Recognition of Immunity protein 22 by a minibinder

A phenylalanine set among aspartates marks the site considered here on Immunity protein 22, a bacterial protein. The rest of the site repeats that contrast, mixing hydrophobic side chains with acidic ones.

Target sequence: MFLEEDDDRFDRVHLWLGTVTDSEDQYEQYFEQDSLPEGVFCPFCKDIGLDEEYDEDYIGIIPLFPKVFSLNKLLVEAAIDESELPAVKAKCKELGITKGNAVLWYSDPDLKISPDKKYNGLTYIGEFRGD

Starting binder, 75 residues: MPPKRDRYEFEAKNFRELYRKMREFGLRPEEIGEYYLLYVWDERKRRWVRRATKHLFRYLGRGGRPVRIIIERRR

Computed backbone of the complex, before any changes:
Amino acid sequence: MFLEEDDDRFDRVHLWLGTVTDSEDQYEQYFEQDSLPEGVFCPFCKDIGLDEEYDEDYIGIIPLFPKVFSLNKLLVEAAIDESELPAVKAKCKELGITKGNAVLWYSDPDLKISPDKKYNGLTYIGEFRGD
Amino acid sequence: MPPKRDRYEFEAKNFRELYRKMREFGLRPEEIGEYYLLYVWDERKRRWVRRATKHLFRYLGRGGRPVRIIIERRR
């Protein structure tokens, strides 16, 4: 019997939101790691400071583009606990984010993500309790 | 763009595989719920359960085996 409720890695997730204007192929290249030589890491890994491949079991790369949707629609796709929604909305208001077409989440509680740069054109929102 | 079907049955280990397969099928995430319904085989309940895609994190990517998924056109 698996003790899946004991997997605490999903307790914390990092969230990014944004509006992508690149092609879907260009957007996906940021995360592509299967075609890279051993020891070479994709741009996502480099940007978040990983010295290994990101774990595909703990990432949500959710492309809603090309259409742009309200913040509420974006957050339907975020893997954050409902209790965190007010905090996420407040942060988005502070950042001036009212709409978008891409949601990215990644669960790694040991990572410290810099809010001072863009990630594939996305804005880092924060670390929140996972759903 | 590939022609859409009434029903897709496949497996995915994680969200990356799920969205890659959806892209291959020509399915967009926002179509789930509105034009298509998604079902996952719940091993504990031993039945298909209807889910929104974001709720699949309870099944995908937890170090387990691939999860069985059906996406079918909403009537």

All structures here are computed, and each verdict comes from a prediction about the interface rather than from a measured affinity. Every variant is made by editing the baseline, the best binder so far, and replaces it only if predicted to be better.

Variant 1. With lysine in place of Arg23 and methionines in place of Thr53 and Phe57, the binder appears to match the starting design in predicted binding. Neither molecule can be placed reliably on the target, so there are no contacts to compare. The starting design remains the baseline.

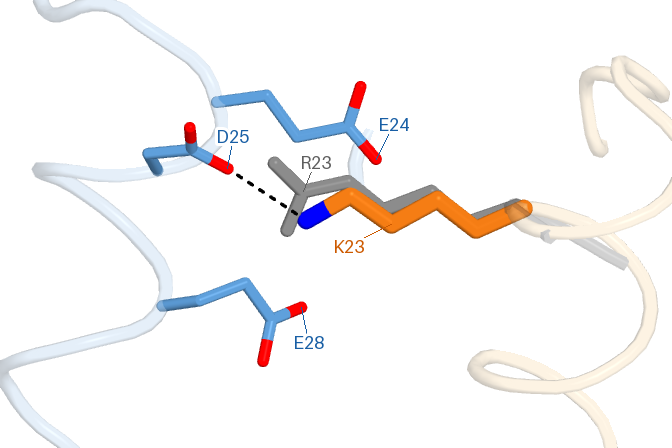
Lysine in place of Arg23 near target Glu24, Asp25 and Glu28, with the old side chain gray, the new one orange and target residues blue. The close-ups each come from a single predicted structure, whose polar contacts are dashed; the text goes by what most predictions agree on, which may be fewer bonds.

Variant 2. Arginine in place of Pro3, with asparagine in place of Phe57, is worth a look because it improves predicted binding. The binder now takes up a defined position, with its Asn57 resting against target Phe10 and hydrogen bonding to the backbone of target Asp131. Binder Arg3 finds no lasting partner, so the amide is the likelier contributor, although the edits are not tested separately. Both carry forward.

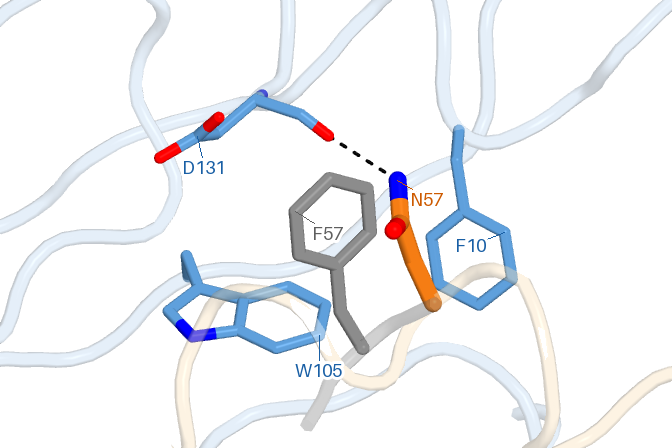
Asparagine in place of Phe57, with target Phe10, Trp105 and Asp131.

Variant 3. Phenylalanine in place of Arg62 sharply reduces predicted affinity. From the binder's second helix, the arginine forms a salt bridge with target Asp8 and leans on target Phe10. A phenyl ring could supply the packing but not the charge, which may explain why the variant has no dependable binding mode. Arg62 stays.

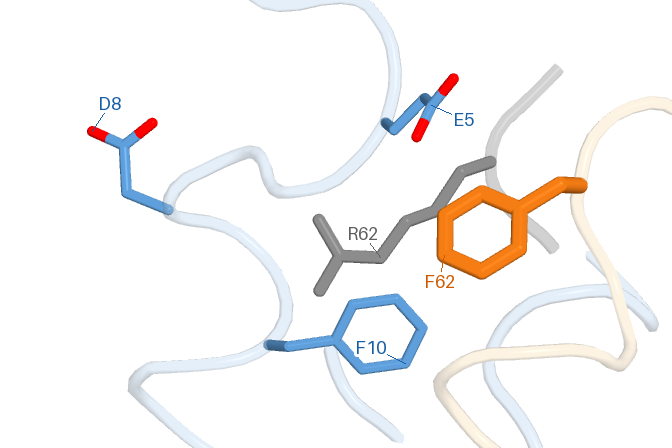
Phenylalanine in place of Arg62, with target Glu5, Asp8 and Phe10.

Variant 4. The effect of tyrosine in place of Arg23 on modelled binding is about neutral. In the binder's first helix, the arginine lies against target Glu24 and pairs with target Asp25. Tyrosine keeps the first contact and exchanges the second for packing against target Pro63, apparently an even trade. The baseline is unchanged.

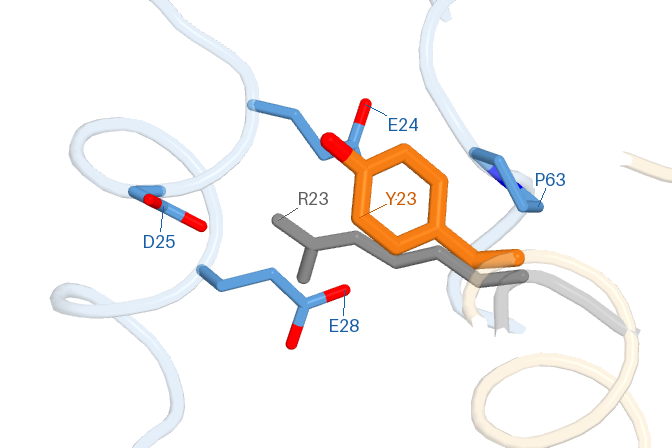
Tyrosine in place of Arg23, with target Glu24, Asp25, Glu28 and Pro63.

Variant 5. With histidine in place of Tyr19, the binder's predicted grip loosens. The tyrosine, also in the first helix, covers target Ile62 and Pro63, whereas the histidine variant cannot be positioned with confidence. The smaller, more polar ring probably suits this hydrophobic stretch less well, and the edit is dropped.

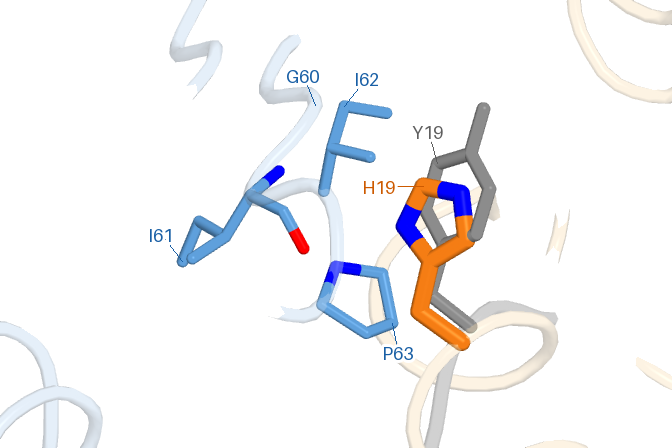
Histidine in place of Tyr19, with target Gly60, Ile61, Ile62 and Pro63.

Variant 6. With proline in place of Arg50, the binder is predicted to outbind the baseline. Neither residue makes a sustained target contact from this position in the third strand, but binder Arg62 gains packing against target Tyr58. Proline restricts the backbone and may act indirectly through the binder's shape. It joins the baseline.

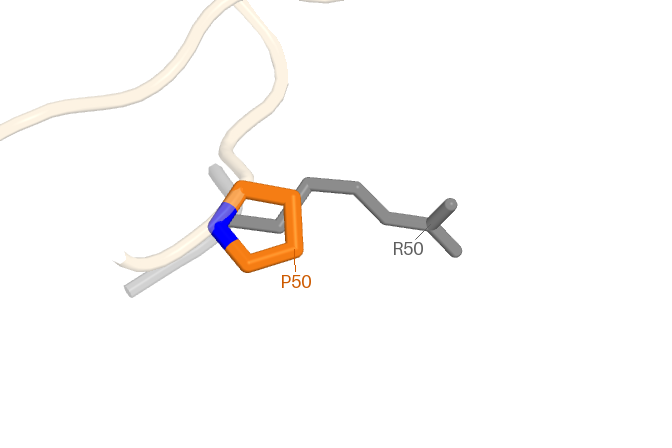
Proline in place of Arg50, with no target residue near enough to be drawn.

Variant 7. Proline in place of Arg3, phenylalanine in place of Asn57 and aspartate in place of Gly63 together impair predicted binding. Binder Phe57 touches target Phe10, Tyr58, Ile59, Ala79 and Trp105, but gives up the hydrogen bond to target Asp131. Hydrogen bonds from binder Gly63 to target Asp57 and from binder Asn14 to target Glu56 also vanish. Broader packing apparently fails to offset these losses, or the added negative charge near an acidic loop. None of the edits is kept.

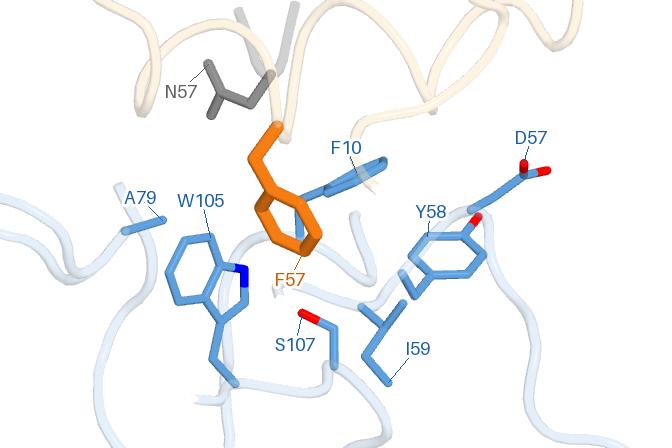
Phenylalanine in place of Asn57, with target residues including Phe10, Tyr58, Ile59, Ala79 and Trp105.

Variant 8. Arginine in place of Lys13, with lysine in place of Arg23, reduces predicted affinity. Binder Arg23 forms salt bridges with target Glu24 and Asp25, which the lysine only grazes, and binder position 13 loses its faint contact with target Asp57. The contacts of binder Arg62 with target Tyr58 and binder Gly63 with target Asp57 also go. Conserving charge does not guarantee conserving geometry, and the baseline stands.

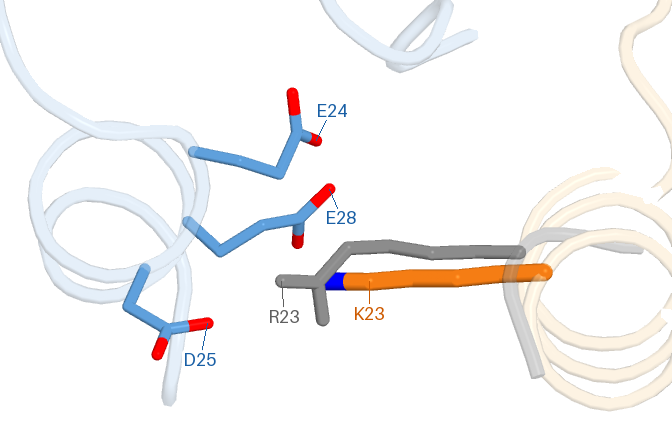
Lysine in place of Arg23, with target Glu24, Asp25 and Glu28.

Variant 9. The effect of arginine in place of Lys13 alone is detrimental to computed binding. Either loop residue merely brushes target Asp57. Binder Lys54 gains packing against target Val76, but the same contacts of binder Arg62 and Gly63 disappear again, suggesting that this edit by itself shifts how the binder sits. It is not adopted.

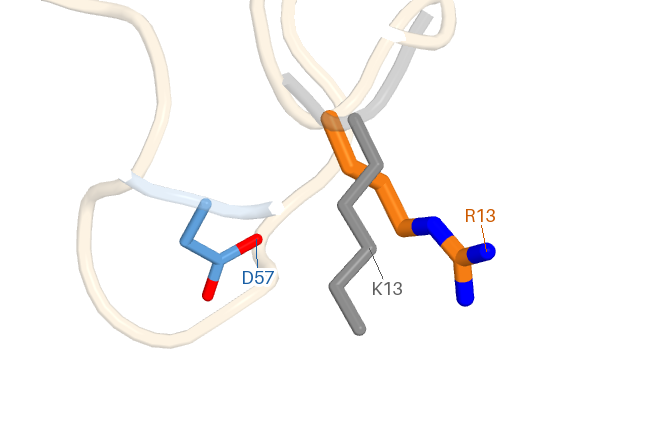
Arginine in place of Lys13, with target Asp57.

Variant 10. With leucine in place of Arg28, asparagine in place of Pro29 and phenylalanine in place of Glu30, the modelled grip loosens. In this binder loop, position 28 loses its hydrogen bond to the backbone of target Leu64, position 29 trades packing against target Pro63 for a hydrogen bond, and position 30 moves from target Phe65 to Pro66. Among other shifts, binder Arg20 loses a salt bridge to target Glu32. No single edit can be blamed, and all are discarded.

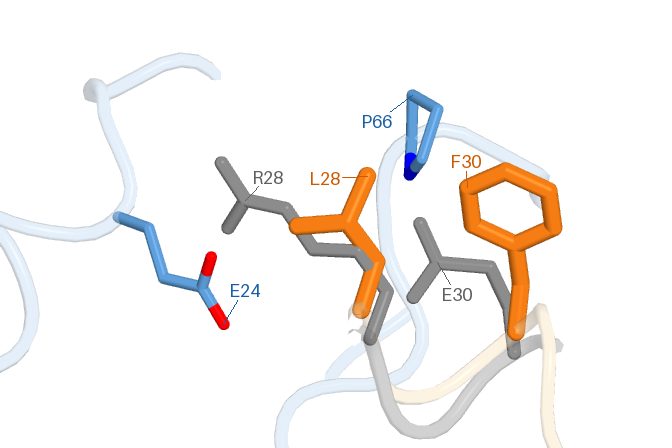
Phenylalanine in place of Glu30 and leucine in place of Arg28, with target Glu24 and Pro66 and the old binder superimposed on the new pose.

Variant 11. With lysine in place of Arg23 and proline in place of Ala52, the binder is predicted to underperform the baseline. This time the lysine keeps the salt bridges to target Glu24 and Asp25, but binder Tyr19 and Pro29 both slip off target Pro63. Binder position 52, in a loop, has no stable target contact before or after, so any effect of the proline is presumably indirect. Neither edit is retained.

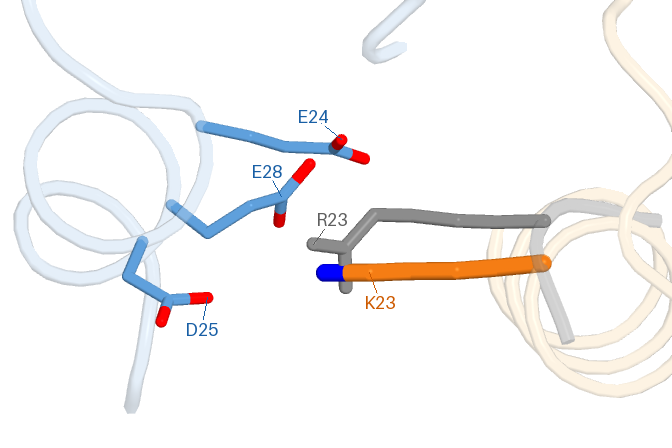
Lysine in place of Arg23, beside target Glu24, Asp25 and Glu28.

Variant 12. Arginine in place of Lys13, lysine in place of Arg23 and glutamine in place of Arg51 merit a look together, because they improve predicted binding. Only the glutamine distinguishes this from variant 8, so it makes the difference in this setting, although loop position 51 holds no target residue. Binder Tyr19 gains target Ile61 and Trp105, and binder Asn57 moves from target Phe10 to Ala79. The contacts do not reveal how glutamine brings this about. All three edits carry forward.

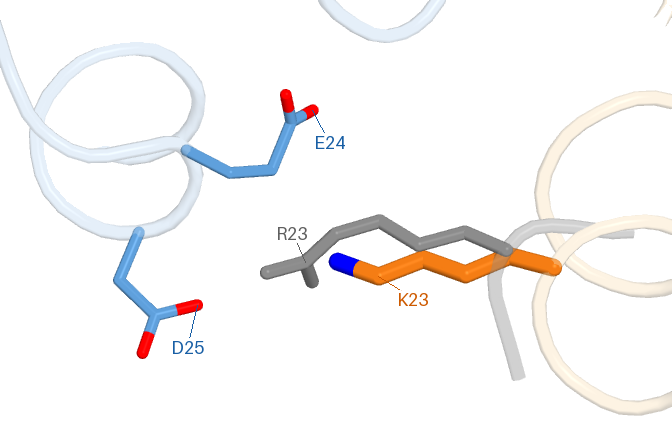
Lysine in place of Arg23, with target Glu24 and Asp25.

Variant 13. Tyrosine in place of Arg16, with lysine in place of Arg65, greatly reduces predicted affinity. From the binder's first helix, Arg16 pairs with target Glu28 and lies against target Ile61. Tyrosine touches target Glu56, Ile59 and Ile61 but cannot form the ion pair, and binder Arg20 loses its bridge to target Glu56. Since binder position 65 engages the target in neither model, the lost salt bridges are the likelier cause. The baseline holds.

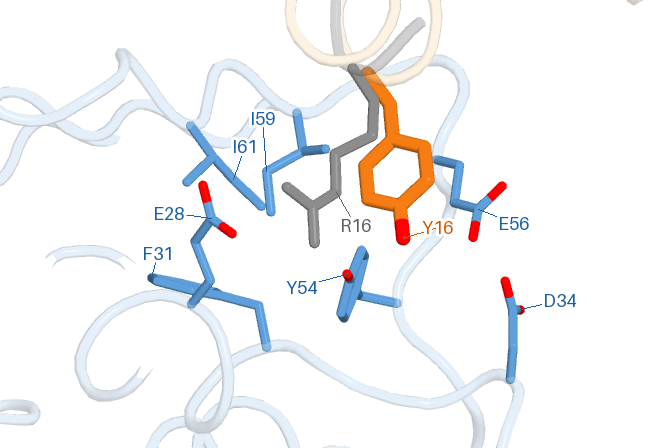
Tyrosine in place of Arg16, with target residues including Glu28, Glu56, Ile59 and Ile61.

Variant 14. The effect of arginines in place of Lys4 and Gly61 on computed binding is favorable. In the binder's second helix, Gly61 hardly reaches target Phe10 and Asp57. Arg61 packs against target Phe10, forms a salt bridge with target Asp11 and hydrogen bonds to the target backbone at Phe10 and Asp131, while its own backbone bonds to that of target Asp7. Binder position 4 stays unengaged, so this network probably accounts for the gain. Both edits enter the baseline.

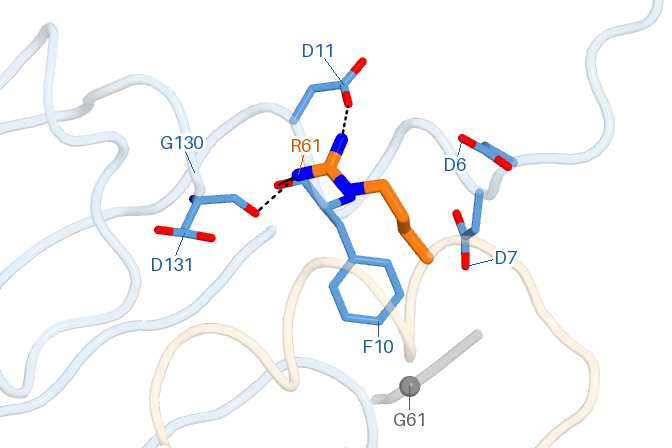
Arginine in place of Gly61, with target Asp7, Phe10, Asp11 and Asp131 and the old binder superimposed on the new pose.

Variant 15. With histidine in place of Arg20, isoleucine in place of Arg28 and lysine in place of Pro29, the predicted grip loosens greatly. In the baseline, binder Arg20 pairs with target Glu56, Arg28 bonds to the backbone of target Pro63 and Leu64, and Pro29 rests on target Ile62. The variant has no well-defined placement, plausibly because all three anchors change at once. It is set aside.

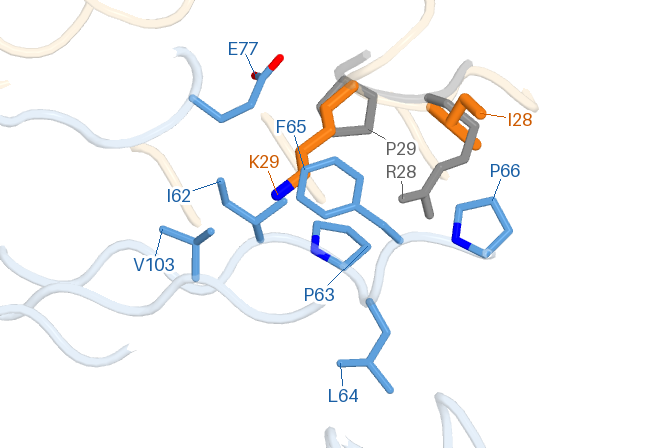
Lysine in place of Pro29 and isoleucine in place of Arg28, laid onto the baseline pose near target Ile62, Pro63 and Leu64.

Variant 16. With tyrosine in place of Arg16 and valine in place of Leu60, the binder is predicted to fall far short of the baseline. Tyrosine again forfeits the salt bridge to target Glu28, while the shorter valine in the second helix loses leucine's contact with target Phe10. The echo of variant 13 supports a need for binder Arg16, though that position is never edited alone. Both original residues stay.

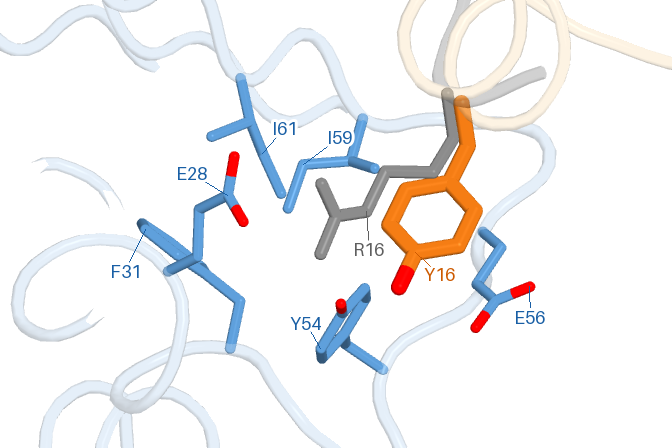
Tyrosine in place of Arg16, with target Glu28, Phe31, Tyr54, Glu56, Ile59 and Ile61.

Variant 17. Lysine in place of Arg44, with tyrosine in place of Arg62, is worth a look because it severely impairs predicted binding. Binder Arg44 reaches from a loop to pair with target Asp6, and lysine does not. Binder position 62 only skims target Glu5 and Asp6 with either side chain. As in variant 3, an aromatic ring here may sacrifice attraction to the acidic stretch, but the contacts do not fully explain so large a drop. Neither edit is kept.

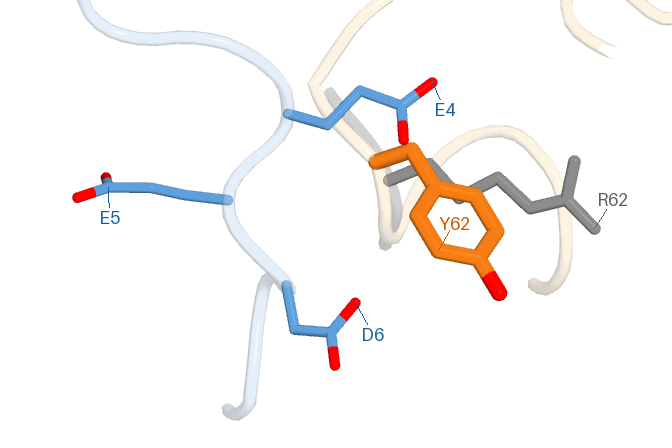
Tyrosine in place of Arg62, with target Glu4, Glu5 and Asp6.

Variant 18. Glycine in place of Pro29 reduces predicted affinity. The proline ring sits against target Ile62, whereas glycine only grazes target Glu77, and binder Phe15 and Asn57 both lose target Ala79. The edit probably costs loop rigidity as well as a nonpolar contact, and proline remains.

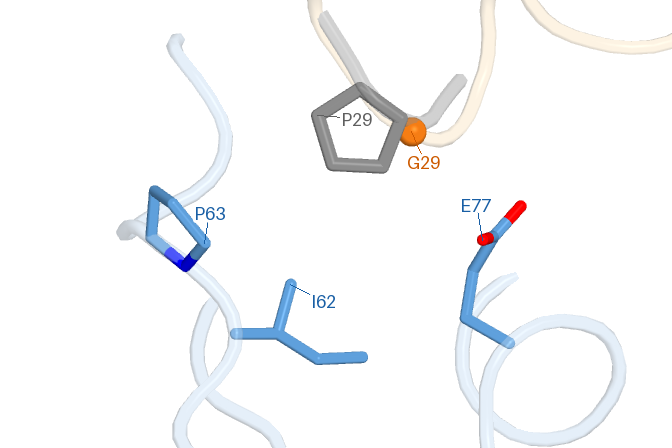
Glycine in place of Pro29, with target Ile62, Pro63 and Glu77.

Variant 19. The effect of leucine in place of Arg13 and tyrosine in place of Arg65 on modelled binding is strongly detrimental. In this baseline both loop arginines form salt bridges with target Asp57, which neither neutral replacement can do. Binder Asn14 also loses its bond to the backbone of target Glu56. Leaving this acidic loop without its partners is the likely cause, though each edit's share is unknown. The baseline is retained.

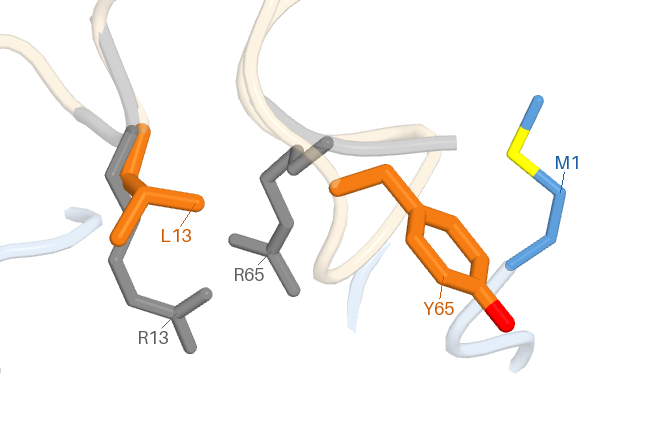
Tyrosine in place of Arg65 and leucine in place of Arg13, with target Met1 and the old binder superimposed on the new pose.

The best design overall is variant 14, which has a confidently modelled interface and is predicted to bind far better than the start. Its accumulated edits are Arg3, Arg4, Arg13, Lys23, Pro50, Gln51, Asn57 and Arg61.

Final sequence: MPRRRDRYEFEARNFRELYRKMKEFGLRPEEIGEYYLLYVWDERKRRWVPQATKHLNRYLRRGGRPVRIIIERRR

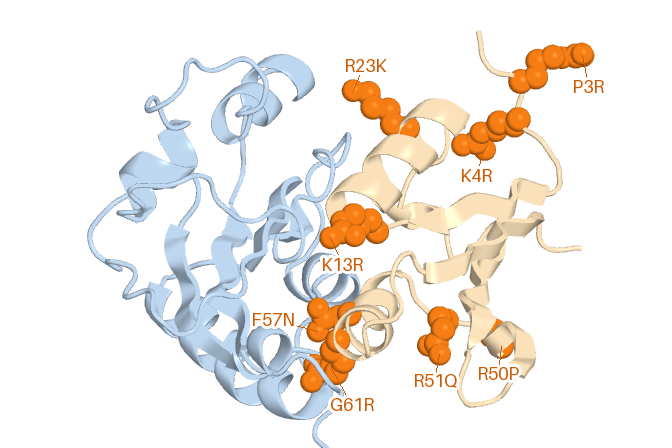
The final complex, with the target pale blue, the binder pale orange and side chains that differ from the start as orange spheres.

The predictions favor a binder that surrounds hydrophobic contacts with positive charge. Binder Phe15 supplies an aromatic ring for target Ala79 and Trp105, Tyr19 covers target Ile61 to Pro63, and a rigid Pro29 meets target Ile62. Arginines answer the acids: binder position 16 pairs with target Glu28, 20 with Glu56, 44 with Asp6, and 13 and 65 with Asp57. Around target Phe10 and Asp131, the favored binder combines a nonpolar Leu60 with Asn57 and Arg61, which both pack and hydrogen bond to the target backbone. Away from the interface, binder Pro50 and Gln51 appear to help indirectly.

The predictions disfavor aromatic residues at binder position 62, histidine at 19 and glycine at 29. On the less direct evidence of combined edits, they also disfavor neutral replacements for the arginines at 13, 16, 20, 28 and 65, although position 23 tolerates tyrosine. On this target, extra packing is seldom predicted to repay a lost salt bridge or hydrogen bond.